User: The target is a nucleotidyltransferase from unclassified Elusimicrobiota.

Target sequence: MGNNKFFRPDFKTLCELLNRYKVRYLVFGAWAGIIYGLPRTTLDVDIIIDKTEENCQKLIESLSNIGAGIAKELTPNEILKTKVFMFADMIKVDIFTETYGVKNFNEVYKRSKEVNFEGIKIPVISYKDFLKTKNTDRPKDKEDLKILKKLKVKF

Starting minibinder sequence: MKYKPKDESWEFALNFKEALDDFDFEEYNAPPFTFKKSKSGGRIFRIDEEGFEKFVEKLEEKGLFEEVLNLLKNDFDKFLEYIKKLL

Backbone model:
Amino acid sequence: MGNNKFFRPDFKTLCELLNRYKVRYLVFGAWAGIIYGLPRTTLDVDIIIDKTEENCQKLIESLSNIGAGIAKELTPNEILKTKVFMFADMIKVDIFTETYGVKNFNEVYKRSKEVNFEGIKIPVISYKDFLKTKNTDRPKDKEDLKILKKLKVKF
Amino acid sequence: MKYKPKDESWEFALNFKEALDDFDFEEYNAPPFTFKKSKSGGRIFRIDEEGFEKFVEKLEEKGLFEEVLNLLKNDFDKFLEYIKKLL
Repeated sequence: MGNNKFFRPDFKTLCELLNRYKVRYLVFGAWAGIIYGLPRTTLDVDIIIDKTEENCQKLIESLSNIGAGIAKELTPNEILKTKVFMFADMIKVDIFTETYGVKNFNEVYKRSKEVNFEGIKIPVISYKDFLKTKNTDRPKDKEDLKILKKLKVKF
Repeated sequence: MKYKPKDESWEFALNFKEALDDFDFEEYNAPPFTFKKSKSGGRIFRIDEEGFEKFVEKLEEKGLFEEVLNLLKNDFDKFLEYIKKLL
């Protein structure tokens, strides 16, 4: 039981929980790439959240329904003071309050797109803001950026 | 690119996050990094924001940022050995 490489994120289940608890969040990263048409697979879900104590509390409550509920051990302050927060139980999720090219949740959220994914409404980072997150010196980001520009996003 | 120093800090953090996927680490609470594992198998990893920015600044001041970033990208075990000496 000590090997967790078989532990894959359930994107739909996570988003259902986040929506149920009214967490203010945006999907970005690999799943946003998949939604925009990148030929990728992913082991985790990447989200950006509104950096407020109230929202962090809602996030903790939502995640506490996953697995054995290790999220119950968290406080909002631990999330507020974190650059990168990785939660891995039955579902793996990486939680950011900001990231490369994205510094203001409220402005990015106003531009976000609501996508219907398998019957669930999911807030996804806008194409324009997503490209900003890919404009790094990392080779995989440069590769993704080339592909995204050729696809001419259909949303 | 117009936002270079913090962008490089985020590049470091993103590569570190990516390297953690197969990482089987005992509980470790050395700033800026925290790893927690519950008895039930759930895991939490966090990078303290203030501590991480100071860590990156220290690497830049010593001219070590690129070397350490390359270790992180290419040999995570050696990266961990290296940063334990710096912390």

All structures and binding outcomes here are computed predictions, not measurements.

The first mutant changes binder leucine 14 to glutamate, asparagine 15 to arginine and phenylalanine 76 to leucine. Leu14, in helix 1, touches target Phe96 and Arg138, Asn15 grazes Arg138, and Phe76 has no steady target contact. What happens?

Reply: The changes are predicted to be harmless, but without a gain the starting design stays the parent. Glu14 forms a salt bridge with target Arg138 and loses Phe96, perhaps an even trade. Arg15 and Leu76 make no lasting target contact.

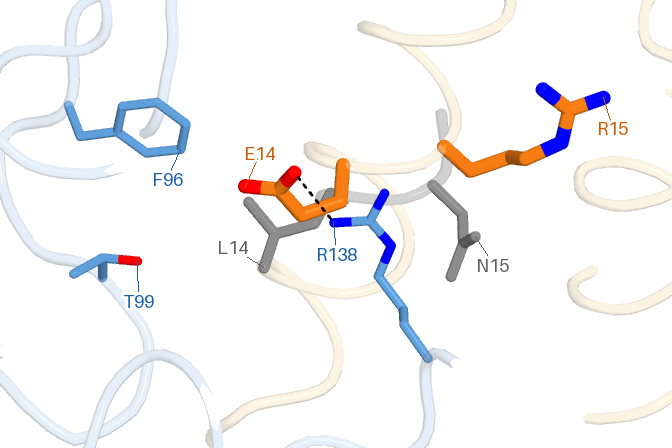
Leucine 14 to glutamate and asparagine 15 to arginine near target Phe96 and Arg138, with old side chains gray, new ones orange and target residues blue. Only one of the repeated predictions is pictured each time, with dashes for its possible hydrogen bonds; the discussion ignores those that don't recur across predictions.

User: What about tryptophan 10 to asparagine, aspartate 21 to serine and glycine 42 to alanine? Trp10 lies against target Lys83, Phe96 and Glu98 through Tyr100, Asp21 pairs with Lys92, and Gly42 skims Ile70, Ala88 and Asp89.

Reply: Predicted binding is about the same. Asn10 hydrogen-bonds to target Lys83 and Glu98, Ser21 holds Lys92 through a backbone hydrogen bond, and Ala42 meets Ile70 and Asp89. These contacts may offset the lost ring and salt bridge.

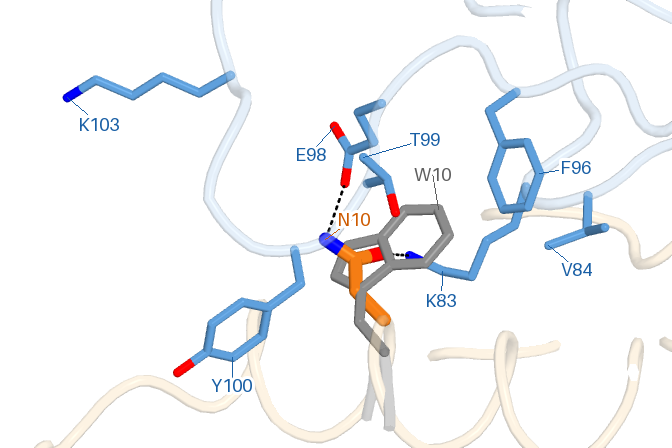
Tryptophan 10 to asparagine among target Lys83, Phe96, Glu98, Thr99 and Tyr100.

User: And aspartate 7 to glutamine, leucine 14 to tyrosine and isoleucine 44 to leucine? Asp7, in a loop, hydrogen-bonds to target Tyr100, Leu14 touches Phe96 and Arg138, and Ile44, in strand 3, meets Ile70, Leu74 and Phe85.

Reply: This is expected to neither help nor hurt. Leu44 also reaches target Phe87, Tyr14 keeps leucine's partners, and Gln7 touches Tyr100 without the hydrogen bond. Small gains and losses may cancel.

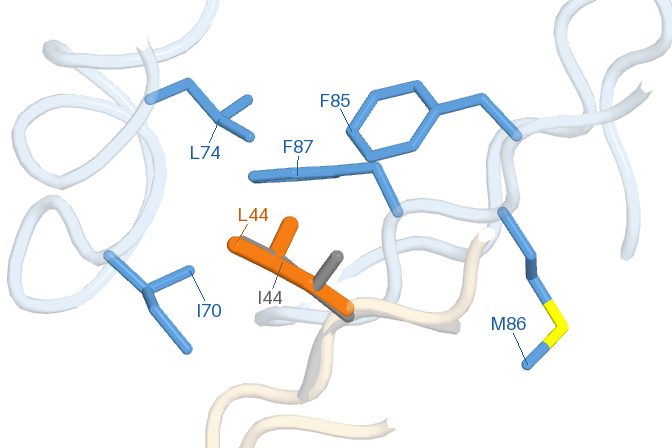
Isoleucine 44 to leucine beside target Ile70, Leu74, Phe85 and Phe87.

User: How about asparagine 15 to aspartate, glutamate 18 to aspartate and serine 38 to isoleucine? Asn15 grazes target Arg138, Glu18 pairs with Arg138 and Lys140, and Ser38, in strand 2, touches Ile70.

Reply: Little difference is predicted. Asp18 keeps both salt bridges, Asp15 adds one to target Arg138, and Ile38 stays on Ile70. Binder Lys36 loses its bridge to target Glu78, possibly offsetting the gain.

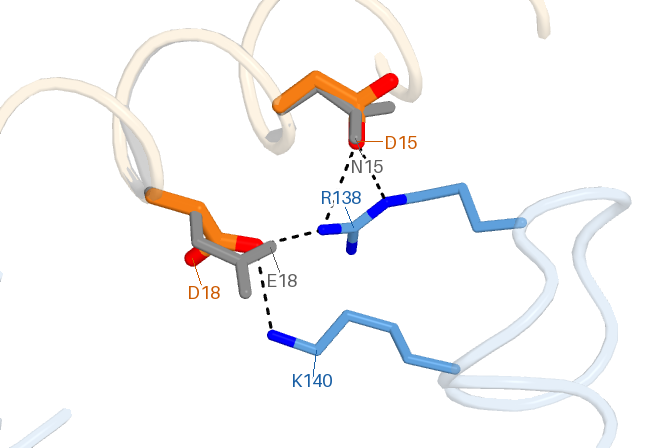
Glutamate 18 to aspartate and asparagine 15 to aspartate near target Arg138 and Lys140.

User: What of aspartate 7 to asparagine and serine 38 to leucine, where the old residues contact target Tyr100 and Ile70, respectively?

Reply: The pair is predicted to be harmless. Asn7 still touches target Tyr100 but drops the hydrogen bond. Leu38 spans target Ile70 and Glu73 while binder Ile44 leaves Ile70, so packing seems merely redistributed.

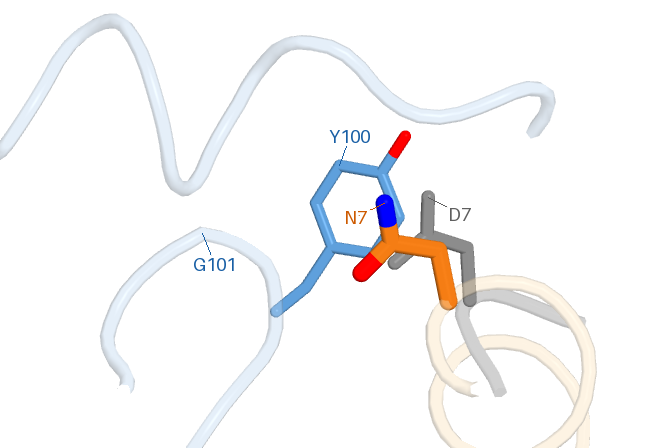
Aspartate 7 to asparagine beside target Tyr100 and Gly101.

User: Consider aspartate 7 to glutamate, leucine 20 to phenylalanine and isoleucine 44 to leucine. Asp7 bonds to target Tyr100, Leu20 rests on Met86, and Ile44 meets Ile70, Leu74 and Phe85.

Reply: Expected binding stays level with the parent. Phe20 adds target Ala88 and Leu44 adds Phe87, while Glu7 loses the hydrogen bond. Extra hydrophobic contact apparently need not bring a net gain.

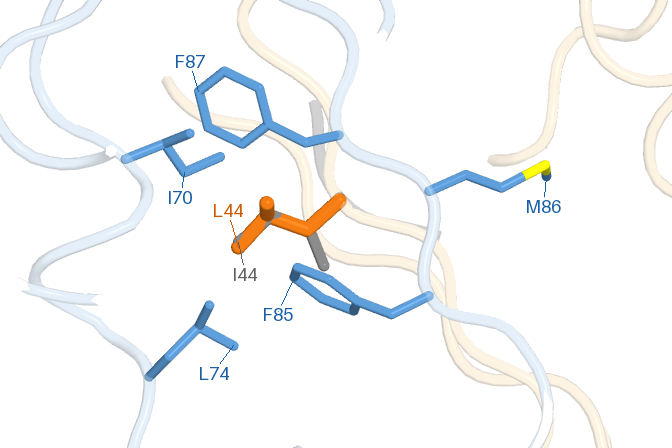
Isoleucine 44 to leucine among target Ile70, Leu74, Phe85 and Phe87.

User: What about leucine 14 to threonine, arginine 43 to isoleucine and phenylalanine 52 to arginine? Leu14 touches target Phe96 and Arg138, Arg43 pairs backbones with Ala88, and Phe52 leans on Lys83.

Reply: This mutant is expected to be a far weaker binder. It cannot be placed reliably on the target, so its contacts are unknown. Arg52 might repel target Lys83, but no change is isolated.

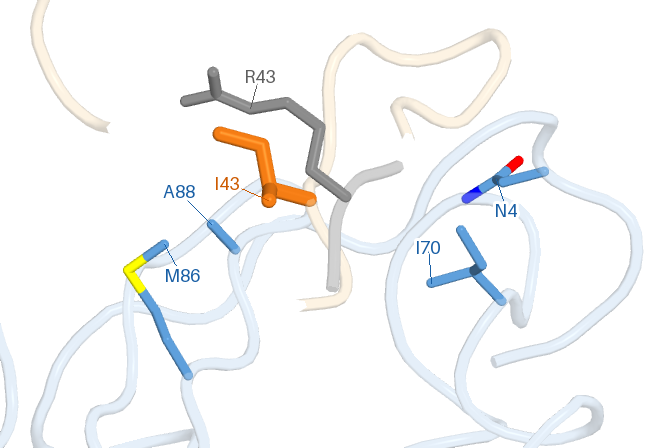
Arginine 43 to isoleucine near target Ile70, Met86 and Ala88.

User: And aspartate 7 to tyrosine, serine 38 to glutamate and isoleucine 44 to alanine? Asp7 contacts target Tyr100, Ser38 touches Ile70, and Ile44 covers the patch around Leu74 and Phe85.

Reply: These changes are predicted to impair binding severely, and no dependable complex emerges. Since leucine is tolerated at 44, alanine may be too small for that hydrophobic patch, though the other changes could contribute.

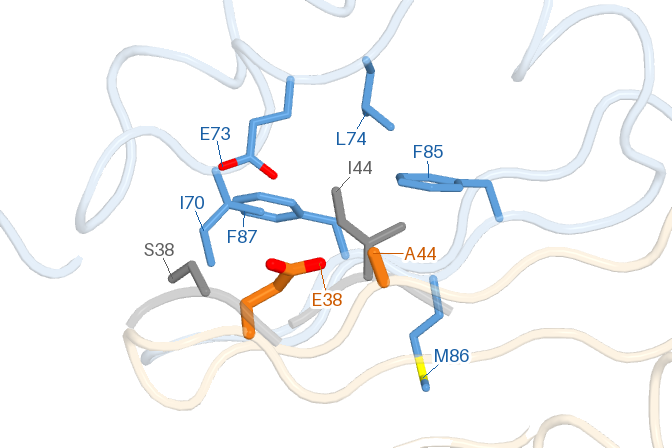
Isoleucine 44 to alanine and serine 38 to glutamate near target Ile70, Glu73, Leu74 and Phe85.

User: Take methionine 1 to tryptophan, asparagine 15 to arginine and glutamate 49 to tryptophan. Met1 and Asn15 brush target Asn135 and Arg138, respectively. Glu49, in helix 2, bridges to target Lys51, pairs backbones with Lys81 and touches Lys83, close to Glu98.

Reply: They are expected to hurt, and the bound arrangement is uncertain. Arg15 appears in an earlier harmless mutant, so suspicion falls more on the tryptophans, particularly the one replacing the well-connected Glu49.

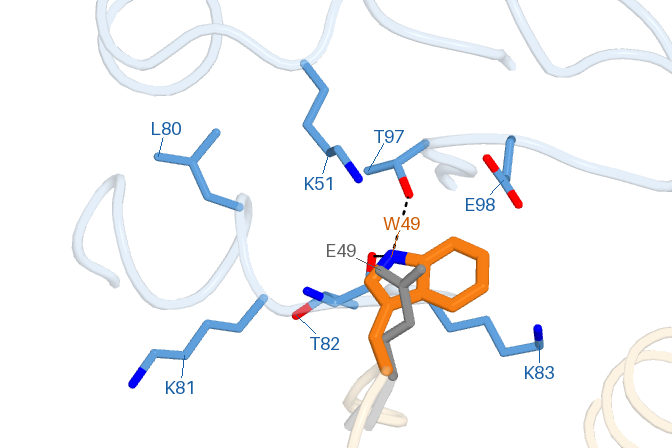
Glutamate 49 to tryptophan near target Lys51, Lys81, Lys83 and Glu98.

User: How do leucine 14 to phenylalanine, glutamate 18 to aspartate and lysine 36 to glutamine fare? Leu14 touches target Phe96 and Arg138, Glu18 pairs with Arg138 and Lys140, and Lys36 with Glu78.

Reply: They are predicted to be harmless. Phe14 additionally reaches target Tyr100, Asp18 keeps only Arg138, and Gln36 gives up the salt bridge. More packing may balance less charge pairing.

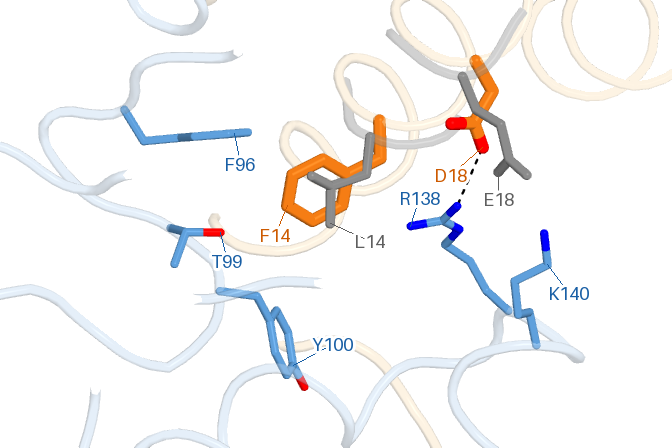
Leucine 14 to phenylalanine and glutamate 18 to aspartate near target Phe96, Tyr100, Arg138 and Lys140.

User: What about alanine 13 to isoleucine, glycine 42 to asparagine and glutamate 49 to tyrosine? Ala13 touches target Lys83, Gly42 skims Ile70, Ala88 and Asp89, and Glu49 engages Lys51, Lys81 and Lys83.

Reply: A weaker binder is expected. Ile13 moves to target Val84 and Asn42 hydrogen-bonds to Asp89. Tyr49 lies against target Thr82 and Lys83 without glutamate's salt bridge or backbone bond, a loss that may outweigh the new contacts.

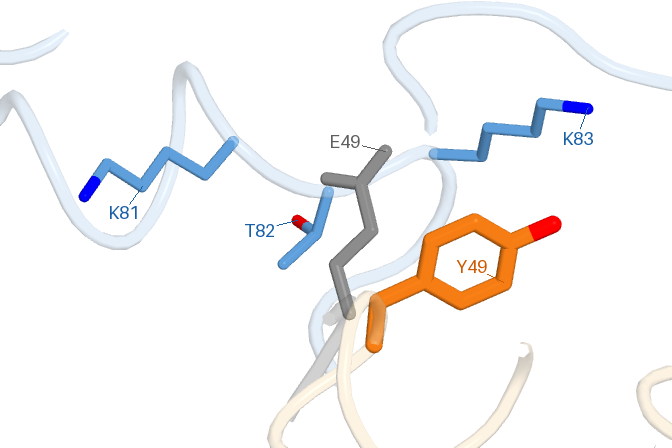
Glutamate 49 to tyrosine near target Lys81, Thr82 and Lys83, with the parent laid onto the mutant's pose.

User: And leucine 20 to lysine with arginine 46 to phenylalanine? Leu20 rests on target Met86, while Arg46, in strand 3, touches Phe85 and hydrogen-bonds to Thr82 and the Glu78 backbone.

Reply: This pair is predicted to improve binding, and the mutant becomes the parent. Phe46 settles against target Glu78, Thr82 and Phe85, while Lys20 has no steady partner. An aromatic ring plausibly suits the surface around Phe85, although neither change is tested alone.

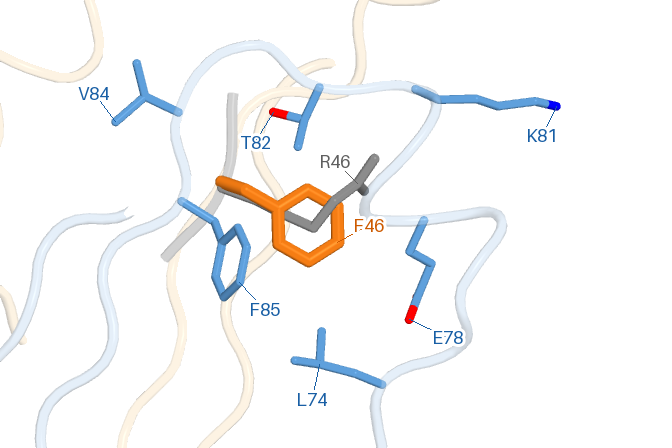
Arginine 46 to phenylalanine among target Leu74, Glu78, Thr82 and Phe85.

User: On this parent, what of alanine 13 to glutamate, glutamate 18 to glutamine and glutamate 49 to isoleucine? Ala13 now touches target Val84, Glu18 pairs with Arg138, and Glu49 lies along Lys81 through Lys83, bridging to Lys83.

Reply: The combination is predicted to be very harmful. Glu13 touches target Lys83, Gln18 loses its partner, and Ile49 keeps the packing and backbone bond but not the salt bridge. Removing acids that face positive target residues is a likely cause, though crowding at 13 may matter too.

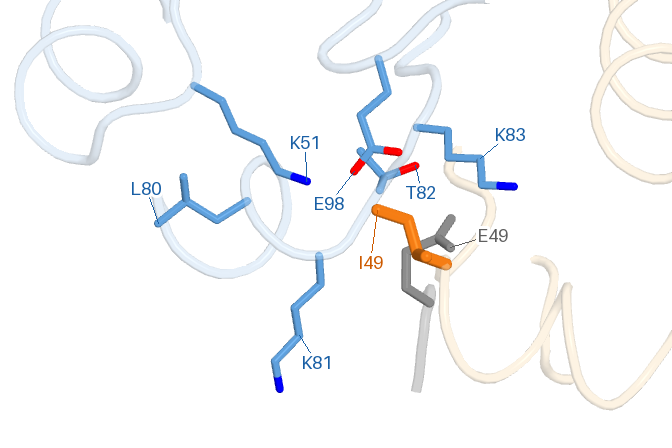
Glutamate 49 to isoleucine near target Lys51, Lys81, Thr82 and Lys83.

User: Consider lysine 17 to arginine, phenylalanine 23 to aspartate and arginine 43 to phenylalanine. Lys17 bridges to target Asp44, Asp46 and Asp94, while Phe23 and the Arg43 backbone contact target Ala88.

Reply: This is expected to hurt. Arg17 loses target Asp44 and Asp23 loses Ala88, while Phe43 keeps the backbone bond and rests on Met86 and Ala88. Either loss, or removing the charge at 43, could be responsible.

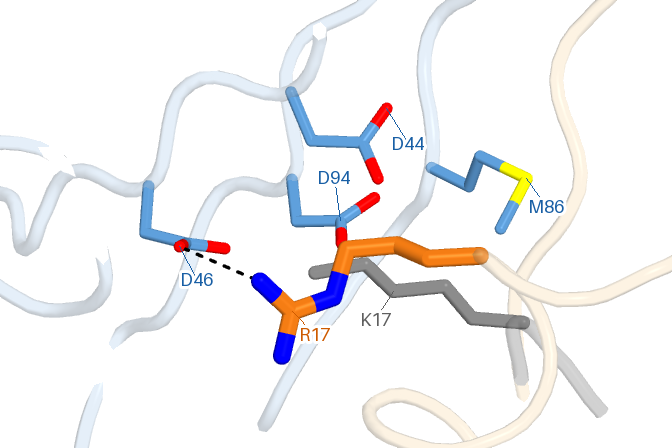
Lysine 17 to arginine near target Asp44, Asp46, Met86 and Asp94.

User: What about glycine 41 to tryptophan, phenylalanine 46 to glutamine and glutamate 49 to tyrosine? Gly41 grazes target Ala88, Phe46 covers Glu78, Thr82 and Phe85, and Glu49 engages Lys81 through Lys83.

Reply: Predicted binding is far weaker, with no trustworthy placement to read contacts from. Losing both the ring at 46 and the acid at 49 could explain it, as could the bulk at 41.

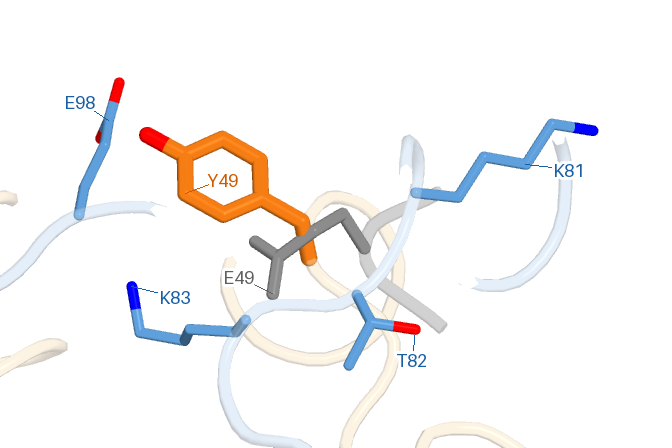
Glutamate 49 to tyrosine near target Lys81, Thr82, Lys83 and Glu98.

User: How about phenylalanine 12 to isoleucine, isoleucine 44 to methionine and phenylalanine 45 to tyrosine? Phe12 has no steady target contact, Ile44 touches target Ile70, Leu74, Phe85 and Phe87, and Phe45 lies on Met86 and pairs with its backbone.

Reply: These changes are expected to help, and all pass into the parent. Met44 keeps isoleucine's partners and adds target Ala71, Tyr45 keeps Met86, and Ile12 stays off the interface. Flexible methionine may fit the patch better, but binder Lys6 also gains hydrogen bonds to target Asn135, so the cause is uncertain.

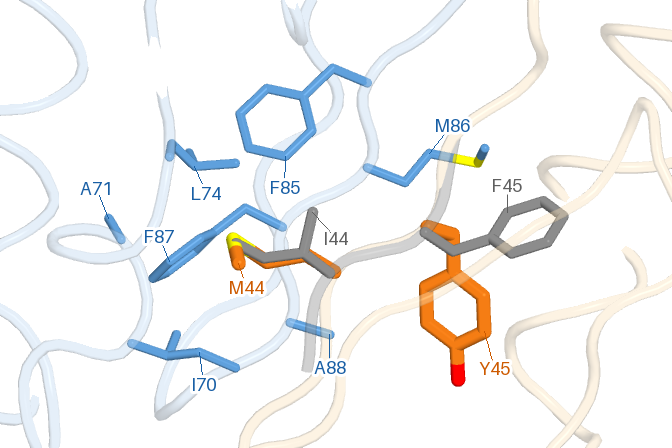
Isoleucine 44 to methionine and phenylalanine 45 to tyrosine near target Ile70, Ala71, Leu74 and Phe85 through Ala88.

User: And glutamate 18 to aspartate, serine 38 to arginine and tyrosine 45 to isoleucine? The old residues contact target Arg138, Ile70 and Met86, respectively.

Reply: This mutant is expected to be a stronger binder and becomes the parent. Arg38 adds a salt bridge to target Glu73, Asp18 pairs with both Arg138 and Lys140, and Ile45 preserves the Met86 contacts. Better charge pairing is the likely reason. Asp18 also appears in earlier neutral mutants, which hints at Arg38 without isolating it.

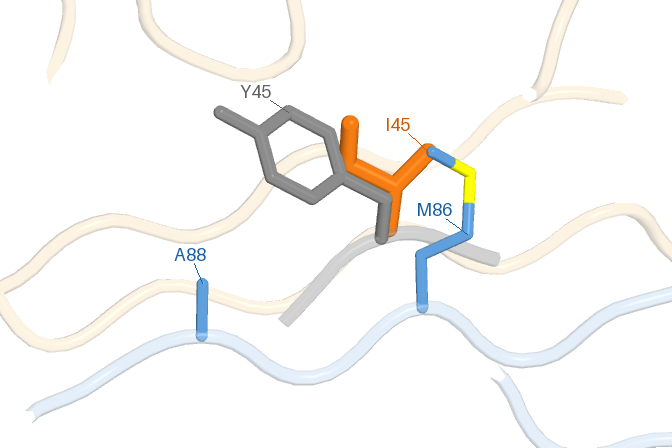
Tyrosine 45 to isoleucine beside target Met86 and Ala88.

User: What of alanine 13 to glycine and arginine 43 to tyrosine? Ala13 touches target Lys83, and Arg43 rests on Ala88 and pairs with its backbone.

Reply: The pair is predicted to impair binding greatly, leaving no reliable model of the contacts. Glycine may destabilize helix 1, and arginine may matter at 43 in ways its contacts do not explain.

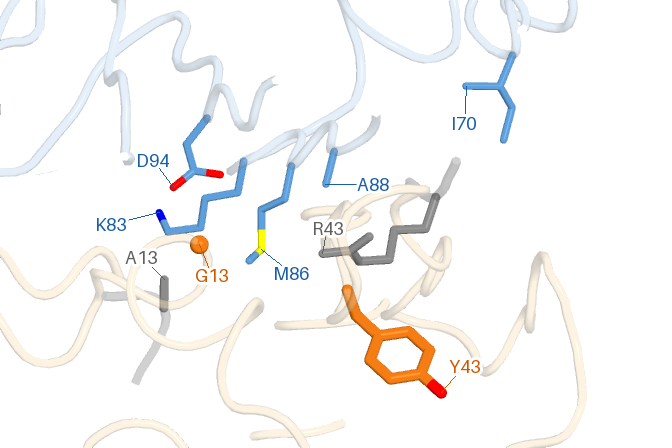
Alanine 13 to glycine and arginine 43 to tyrosine near target Lys83, Met86 and Ala88, with the mutant laid onto the parent's pose.

User: Which design comes out best?

Reply: The parent carrying Ile12, Asp18, Lys20, Arg38, Met44, Ile45 and Phe46. It is expected to be a far stronger binder than the starting design, and its interface is predicted with confidence.

Final sequence: MKYKPKDESWEIALNFKDAKDDFDFEEYNAPPFTFKKRKSGGRMIFIDEEGFEKFVEKLEEKGLFEEVLNLLKNDFDKFLEYIKKLL

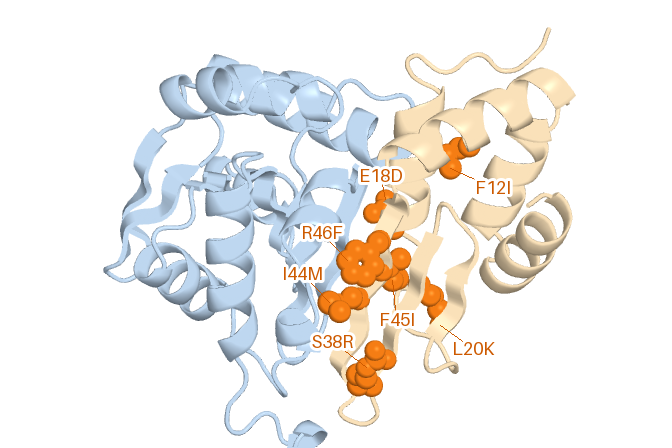
The whole final complex, with the target pale blue, the binder pale orange and side chains that differ from the start as orange spheres.

User: What does this target want from a binder?

Reply: The predictions favor a binder strand whose residues 43, 45 and 47 pair backbones with the target stretch from Lys83 to Ala88. Sizable hydrophobic side chains, here Met44 and Phe46, cover the target patch of Ile70, Leu74, Phe85 and Phe87. Position 45 accepts an aromatic ring or isoleucine against target Met86.

Around that strand they favor complementary charges: binder Lys17 against target Asp46 and Asp94, an acid at 18 against Arg138 and Lys140, Arg38 against target Glu73, and Glu49 and Glu53 near target Lys51 and Lys83. Binder positions 7, 10 and 14 tolerate some variety.

They argue against replacing binder Glu49, Arg43 or Ala13, since every mutant doing so is predicted to bind more weakly, and against shrinking 44 to alanine or putting glutamine at 46. Because the changes always come in groups, each preference remains an inference.